# Design review: a minibinder for a Mycoplasma phosphoesterase

The binder covers a surface of this Mycoplasma phosphoesterase made mostly of loops, which offer exposed backbone, small nonpolar patches and scattered charges.

Target sequence: MKKILAISDNHGNKKIVDKILSIEEYDLAIHLGDSEFDSKWANSRFDYAVEGNNDFNGLPLEIKFTFEGLNFLIMHGHTRGIYVHNWDNLPIKIAKQENIDVLIHGHSHIPYIIEKQGVFTSCPGSTTIPRTSDGPTYSVYTIKNRKIYGEIKSIPML

Starting binder, 66 residues: MIRILEPNFNRYDEWLAAWIERDGKIYYANVEMPGRIPDPERGEFVPISKEDFEEIKRLAEEAYRQ

Structure prediction before any mutation:
């Protein structure tokens, strides 16, 4: 069983990122963009990190990788037009078009997990500027027997 | 009465958000939602006046300077 920690859209708040990295157990850490820090900051903390629309750091716009027998595509999503009006359908369409198992993205600041039409799509939400009544969030994914499960985690005040 | 519990600022010292306490309840206000704030414990939004939102921002900036 392997765990992925995903953080997105911290918008220059490094304290909350470091807190989450310190309290969670994970085998892989990914950042879905809009960190607003340079690539050295991101690469020292995350195994994979992408460039968001508020970043000027030269990180990749999209990354494909294989982990635990599943094919992943990660992106911030702004370059593909993912946003608040299509977060629940466009990522599924992209994942199917790209023939990948898992698509994780940022940008919308809307946390969710959808498993539909043979693909798994998710956004961790924003640690800092949420757009839903969930408040600030991040996500953890667990892979067991080549099946992925996810949980959106709320950041409590503390 | 509004109290700032924890302000959140970006790397350029610009206000982004704050955990607040208002009338015994805890909310999370942020720069992108000036007319309503999340109540994460109840999973709902509550409205907030423009005046109270600006007060939250001002108080968060004061707390950050400390």
């Amino acid at each position: 069983m392997k765990k992925i920690l995903a953080i997105s859209d911290n918008h220059g708040n490094k304290k909350i990122v470091d807190k989450i990295l310190s309290i969670e157990e994970y085998d892989l850490a990914i950042h879905l963009g809009d960190s607003e820090f340079d690539s050295k900051w991101a690469n020292s903390r995350f195994d994979y990190a992408v460039e968001g629309n508020n970043d000027f750091n030269g990180l990749p716009l999209e990354i494909k990788f294989t982990f635990e027998g599943l094919n992943f595509l990660i992106m911030h999503g702004h370059t593909r037009g993912i946003y608040v009006h299509n977060w629940d359908n466009l990522p599924i369409k992209i994942a199917k078009q790209e023939n990948i198992d898992v698509l994780i993205h940022g940008h919308s600041h809307i946390p969710y997990i959808i498993e539909k039409q043979g693909v798994f799509t998710s956004c961790p939400g924003s640690t800092t500027i949420p757009r839903t009544s969930d408040g600030p969030t991040y996500s953890v994914y667990t892979i067991k027997n080549r099946k992925i499960y996810g949980e959106i985690k709320s950041i409590p005040m503390l | 009465m509004i109290r700032i519990l924890e302000p959140n600022f970006n790397r350029y010292d610009e206000w982004l958000a704050a955990w607040i306490e208002r009338d015994g309840k805890i909310y999370y206000a942020n720069v992108e939602m000036p007319g309503r704030i999340p109540d994460p414990e109840r999973g709902e939004f509550v409205p907030i006046s423009k005046e109270d939102f600006e007060e939250i921002k001002r108080l968060a900036e004061e707390a950050y300077r400390q």

Target loop T128 to P136 runs through the site, flanked by target N13 and E36 and by M157 in the target's tail. Every structure here is computed, and each outcome is judged from a predicted interface rather than measured. Each trial edits the template, meaning the best design so far. Residues belong to the binder unless marked as the target's.

## Trial 1: V31->R/P38->V/P40->V

P38 rests on target S133 and G135, loop residue P40 rests on target D134 and G135, and V31 has no stable contact. In the prediction, these edits render the binder far stickier toward the target, and the variant becomes the template.

V38 keeps the proline's partners, R31 and V40 make no lasting contact, and E6 gains target L158. These contacts hardly explain so large a gain; removing two prolines may let the backbone settle better.

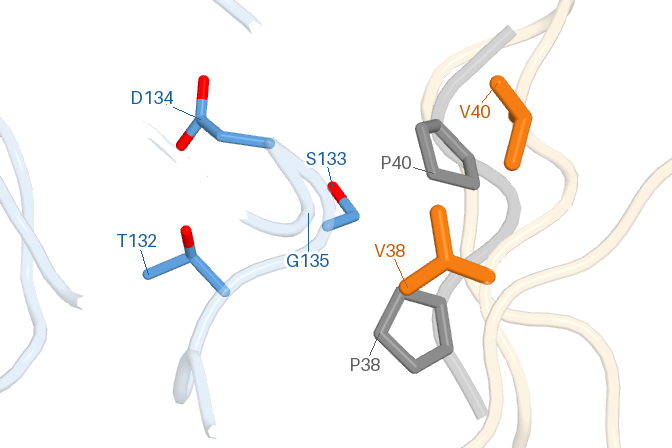
P38->V/P40->V beside target S133 to G135, with old side chains gray, new ones orange and target residues blue. Throughout, dashed lines are the polar contacts of just the one model drawn; the text counts only contacts that most of the models share.

## Trial 2: F9->N/N10->R

F9, in the first strand, grazes target G12 and N13, while loop residue N10 grazes target H11 and G12. In this model, the edits appear to leave the binder far worse at binding, so the template stays. No reliable pose emerges. Such light contacts explain little, though F9 may support the binder's own fold.

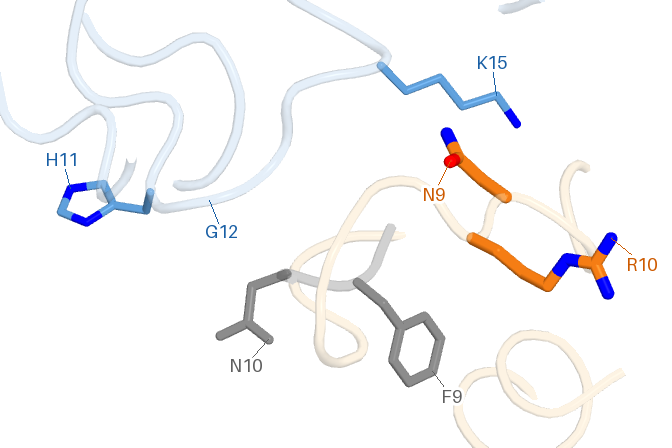
F9->N/N10->R overlaid on the template's pose, near target H11, G12 and K15.

## Trial 3: G43->K/F45->H

In the fifth strand, the G43 backbone hydrogen-bonds to target S133, and F45 lies against target T132 and S133. Of template and variant, the better predicted binder is the variant, which is carried forward.

Both positions keep those contacts, and K43 adds a hydrogen bond to target S154. Polar side chains plausibly suit this polar edge, but neither edit is tested alone.

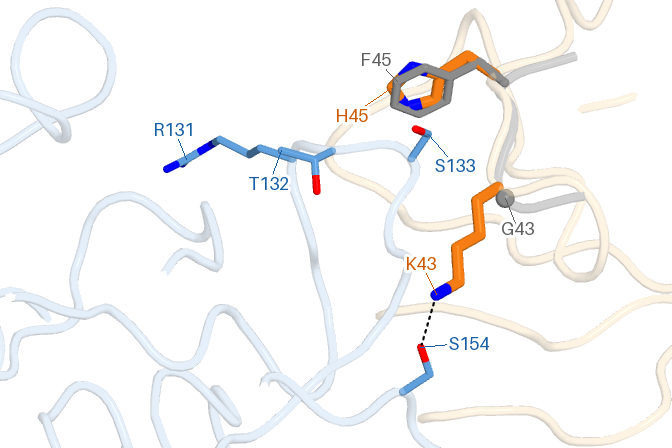
G43->K/F45->H with target T132, S133 and S154.

## Trial 4: L5->P/R11->W

L5 touches target M157. Loop residue R11 hydrogen-bonds to the backbones of target G12 and E36 and leans on target F37. Predicted binding by the variant trails far behind that of the template, which stays. The pose is uncertain. Proline may disrupt the first strand, and tryptophan may be unable to reproduce arginine's polar reach.

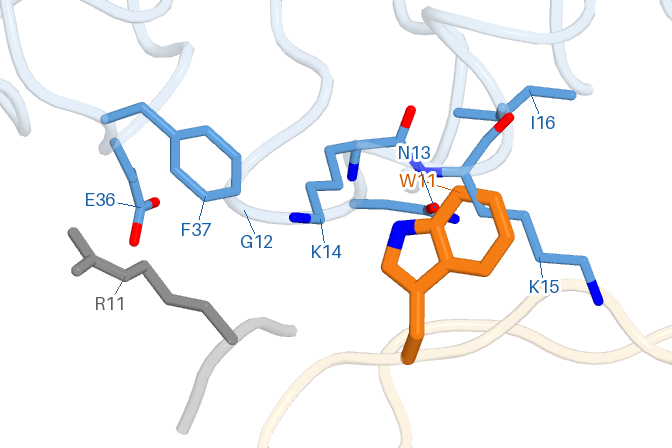
R11->W overlaid on the template's pose, near target G12, E36 and F37.

## Trial 5: E6->Y/R36->D

E6, in the first strand, forms a salt bridge with target K15 and touches target L158; R36, in the fourth, brushes target R131. As modelled, the edits render the binder less sticky and are dropped.

Y6 keeps both partners but trades the salt bridge for a hydrogen bond, and D36 has no stable contact. K43 shifts from target S154 to a salt bridge with target D134. These mixed changes leave the cause unclear.

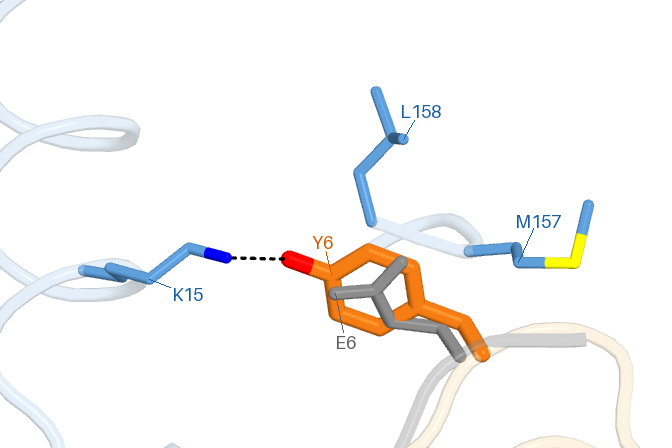
E6->Y with target K15, M157 and L158.

## Trial 6: L16->N/R36->V

L16, in the second strand, sits against target T128, and R36 only skims target R131. In this model, the pair appears to leave the binder better at binding, and it joins the template.

N16 still meets target T128, adds target I129 and hydrogen-bonds to the backbone of target H11. V36 has no lasting partner. N8, R11 and R31 gain packing, while E6 and N10 lose some and R11 loses its bond to target G12. An amide satisfying exposed backbone is a plausible reason, although V36 may contribute.

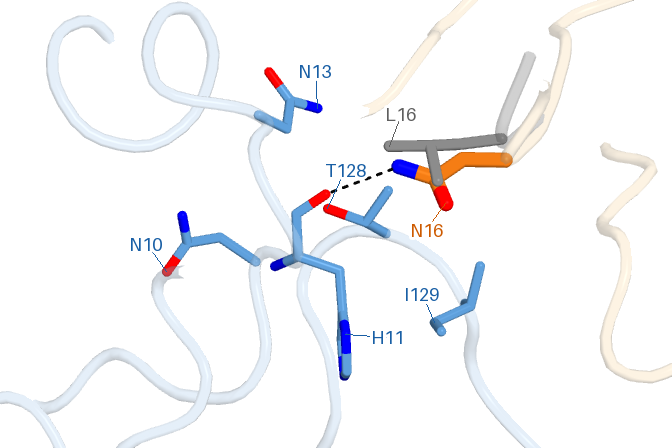
L16->N with target H11, T128 and I129.

## Trial 7: N8->Q/M33->R

N8, in the first strand, contacts target N13, and loop residue M33 lies along target R131. Of the two designs, the better predicted binder is by far the template, which is kept.

The variant docks differently, with Q8 disengaged and R33 bonded to the backbone of target H85. A positive charge beside target R131 may disfavor the original placement.

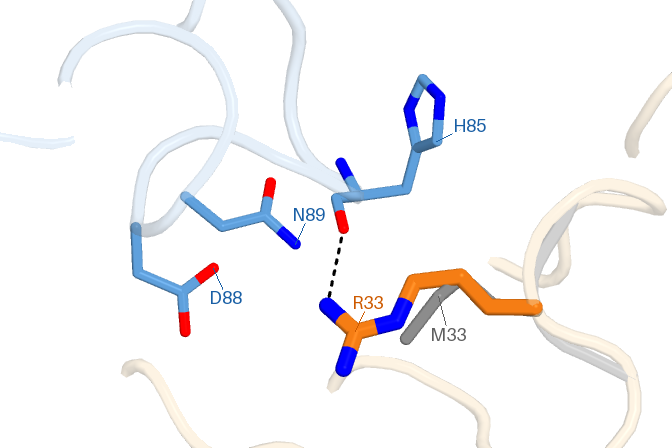
M33->R near target H85, D88 and N89, with the old binder overlaid on the new pose.

## Trial 8: F9->Q/R31->E/E44->D

Loop residue R31 rests on target I129, while F9 and E44 graze target G12 and S133 respectively. Computed binding by the variant trails that of the template, so the edits are discarded.

All three new residues make only glancing contact. N16 also loses its packing on target T128, and E32 its packing on target R131, suggesting a looser fit along the central loop.

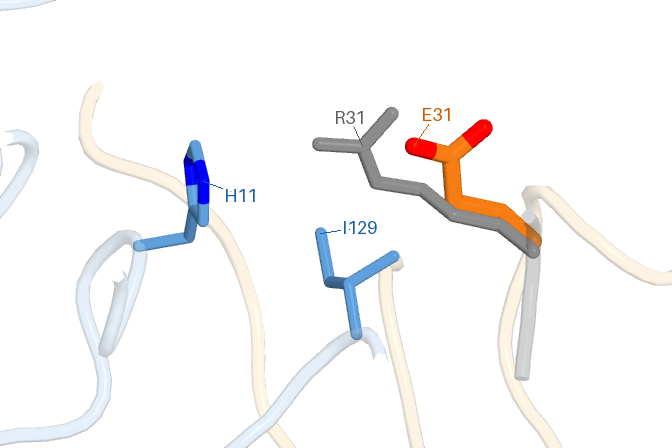
R31->E with target H11 and I129.

## Trial 9: W19->I/E32->V/K43->Q

W19, in the second strand, covers target P136, P156 and M157. E32 touches target I129 and forms a salt bridge with target R131, as K43 now does with target D134. The edits render the modelled binder far less sticky, and the template stands.

No dependable pose results. Isoleucine probably cannot span the nonpolar patch as tryptophan does, though two charges disappear at the same time.

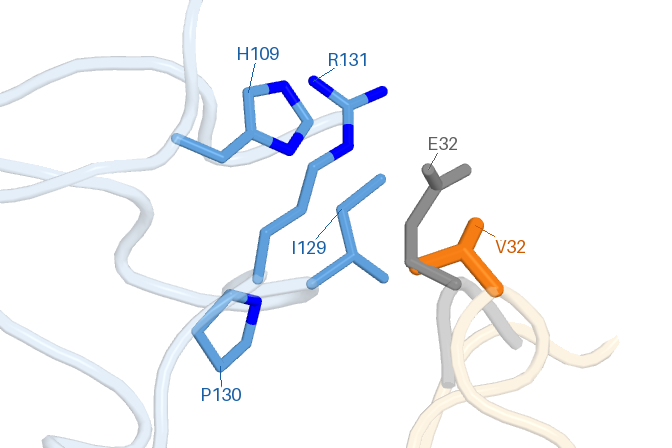
E32->V overlaid on the template's pose, near target I129 and R131.

## Trial 10: Y28->F/M33->R/K43->W

Y28, in the third strand, hydrogen-bonds to the backbone of target T128 and nestles against target P130 and P136. M33 meets target R131, and K43 holds target S133 and D134. In this model, the edits appear to leave the binder far worse at binding, and none is kept.

The placement is unresolved. Losing the tyrosine hydroxyl may matter, but M33->R also appears in the loss in trial 7.

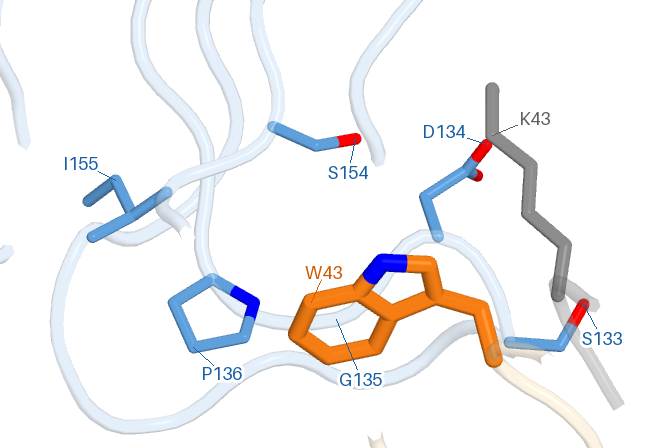
K43->W with target S133, D134 and S154.

## Trial 11: N30->V/V40->P/K43->G

N30, in the third strand, touches target I129 and bonds to the backbone of target P130. V40 grazes the target around G135, and K43 pairs with target D134. The template is much the better predicted binder of the two and remains.

The variant has no trustworthy pose. Valine cannot make the amide's hydrogen bond, and the other edits restore starting residues, possibly undoing earlier gains.

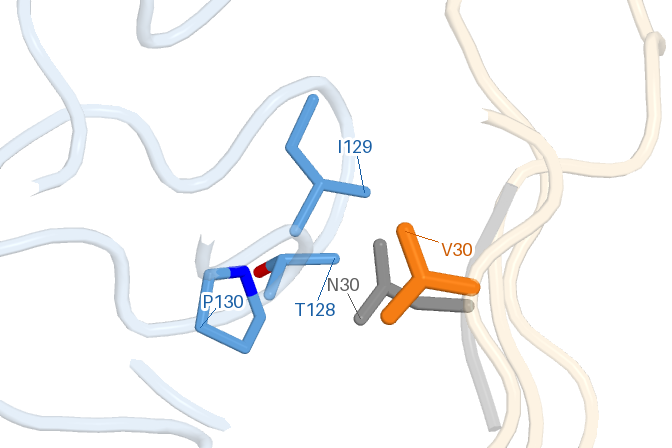
N30->V with target T128, I129 and P130.

## Trial 12: R11->I/N30->Y/E44->S

R11 engages target E36 and F37, N30 engages target I129 and P130, and E44 skims target S133. Predicted binding by the variant falls far short of the template's, and the edits are set aside.

I11 touches target E36 but loses the hydrogen bond and target F37; S44 remains marginal. Y30 keeps the backbone bond, yet N16, R31 and E32 lose packing on target T128 or I129. The larger ring may push its neighbors away.

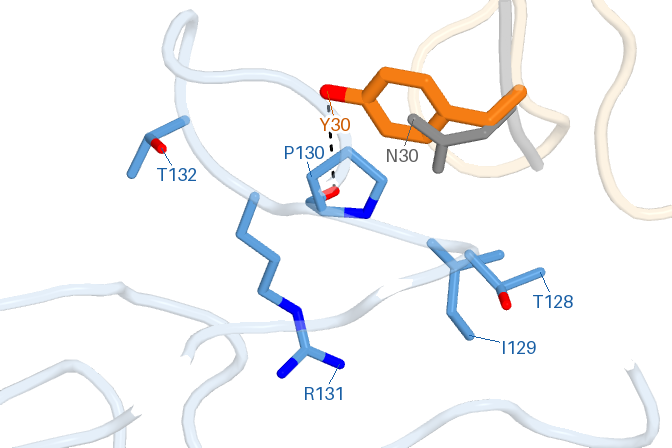
N30->Y with target T128 to T132.

## Trial 13: R11->I/W19->I/Y28->L

R11 and Y28 bond to target backbone at E36 and T128 respectively, and W19 and Y28 share the patch around target P136. In the prediction, these edits render the binder far less sticky, leaving the template unchanged. No clear pose is found. Smaller aliphatic side chains presumably sacrifice both the hydrogen bonds and the broad ring contacts.

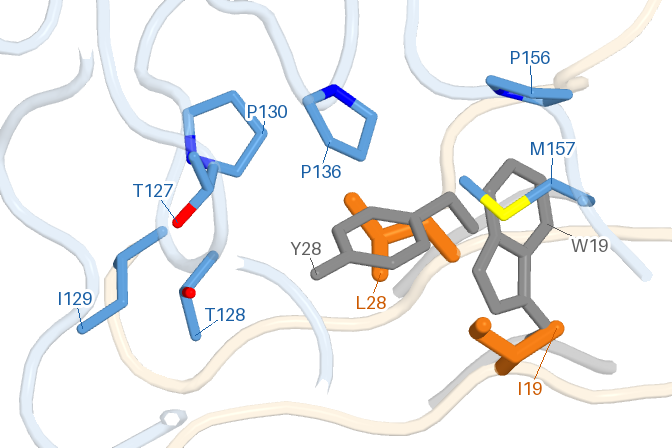
W19->I/Y28->L with target T128, P130, P136 and M157.

## Trial 14: I26->E/Y28->A/E32->D

I26, in the third strand, touches target M157; Y28 lies on target T128, P130 and P136; E32 reaches target I129 and R131. The modelled variant appears far worse at binding and is not adopted.

Its pose cannot be assigned with confidence. Alanine likely leaves a gap, while E26 brings charge to a nonpolar patch.

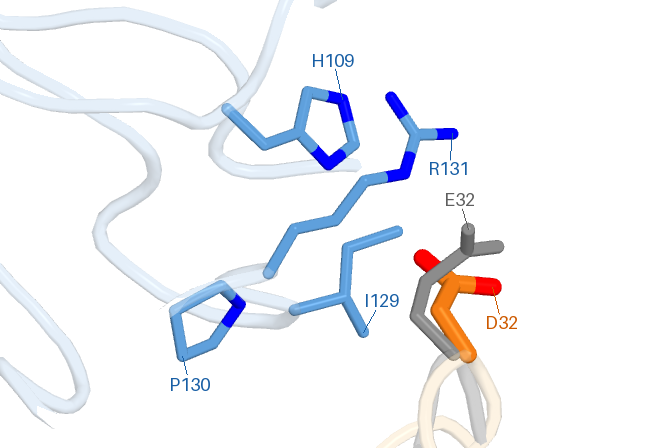
E32->D overlaid on the template's pose, near target H109, I129 and R131.

## Trial 15: E6->D/R31->H/E32->R

E6 now only brushes target K15 and the target's tail. R31 and E32 both touch target I129, and E32 pairs with target R131. Of template and variant, neither is clearly the better predicted binder, so the template stays.

D6 has no stable contact, and H31 grazes target I129. R32 still lies on target I129 despite the like charge of target R131 nearby. The salt bridge thus seems dispensable here, and length may matter more than charge.

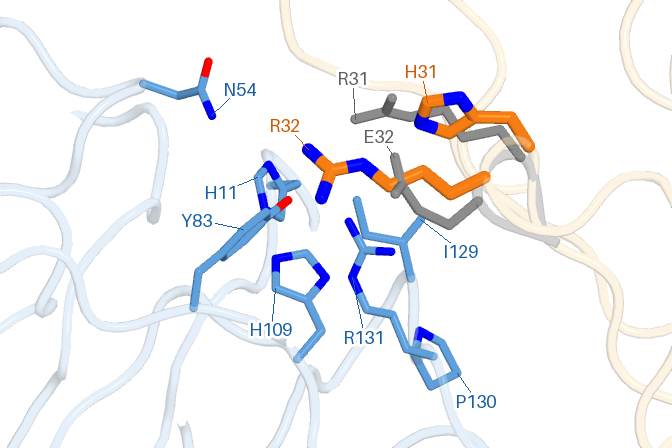
R31->H/E32->R with target H109, I129 and R131.

## Trial 16: N8->F/N30->Q

N8 rests on target N13, while N30 touches target I129 and bonds to the backbone of target P130. Computed binding by the variant lags far behind that of the template, which is retained.

Both replacements keep those contacts, but N16 and R31 lose target I129, and W19 loses target P156. Extra bulk at either position may prop the interface apart.

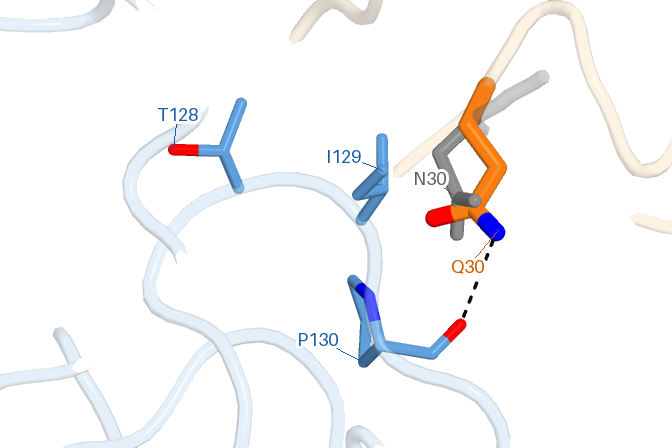
N30->Q with target T128, I129 and P130.

## Trial 17: N10->Y/Y28->W

N10 lightly touches target H11 and E36, and Y28 fits against target T128, P130 and P136. These edits are predicted to render the binder far less sticky and are left out.

No reliable placement emerges. Tryptophan is bulkier and lacks the hydroxyl, so an aromatic ring alone may not suffice, although Y10 could share the blame.

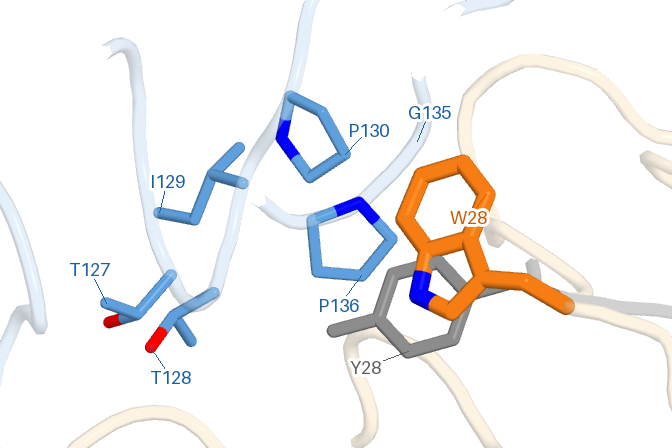
Y28->W with target T128, P130 and P136.

## Trial 18: E6->P/E32->D

E6 skims target K15, M157 and L158, and E32 contacts target I129 and R131. In this model, the pair appears to leave the binder far worse at binding, and the template holds.

The pose is again uncertain. Proline may distort the first strand, and aspartate may be too short to reach target I129.

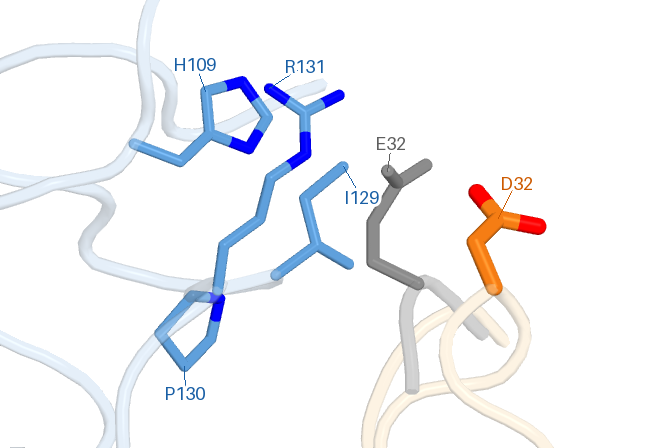
E32->D overlaid on the template's pose, beside target I129, P130 and R131.

## The final design: L16->N/V31->R/R36->V/P38->V/P40->V/G43->K/F45->H

The best design overall is the trial 6 variant, which includes the edits of trials 1 and 3. Its interface is confidently modelled, and it is predicted to bind far better than the start.

Final sequence: MIRILEPNFNRYDEWNAAWIERDGKIYYANREMPGVIVDVERKEHVPISKEDFEEIKRLAEEAYRQ

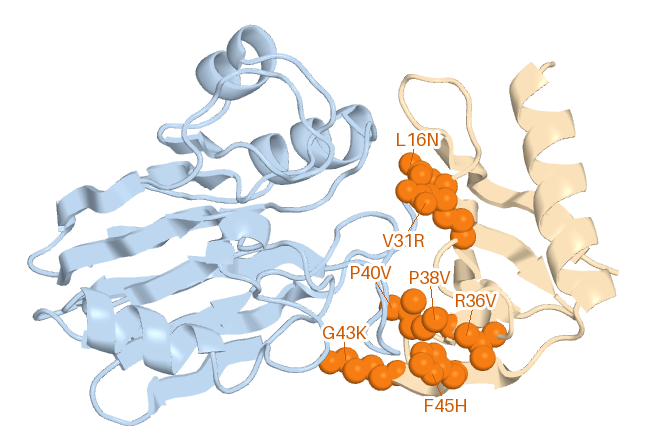
The whole final complex, with the target pale blue, the binder pale orange and side chains that differ from the start as orange spheres.

## What this target wants

Because every trial combines edits, preferences at single positions are inferences. The predictions favor closely fitting side chains that hydrogen-bond to exposed target backbone: R11 to target E36, N16 to target H11, Y28 to target T128 and N30 to target P130. Every variant replacing R11, Y28 or N30 fares far worse, even when position 30 keeps its bond.

They also favor nonpolar cover for the target's prolines and M157, supplied by the rings of W19 and Y28 with L5 and I26. Polar K43 and H45 suit target T132 to D134, and M33 lies along target R131. Position 32 appears to need a long side chain that reaches target I129, with either charge tolerated.

The predictions argue against proline in the first strand, larger residues at positions 8 and 30, smaller ones at 19 and 28, and arginine at 33. They prefer valine to proline at 38 and 40, at least in company with R31.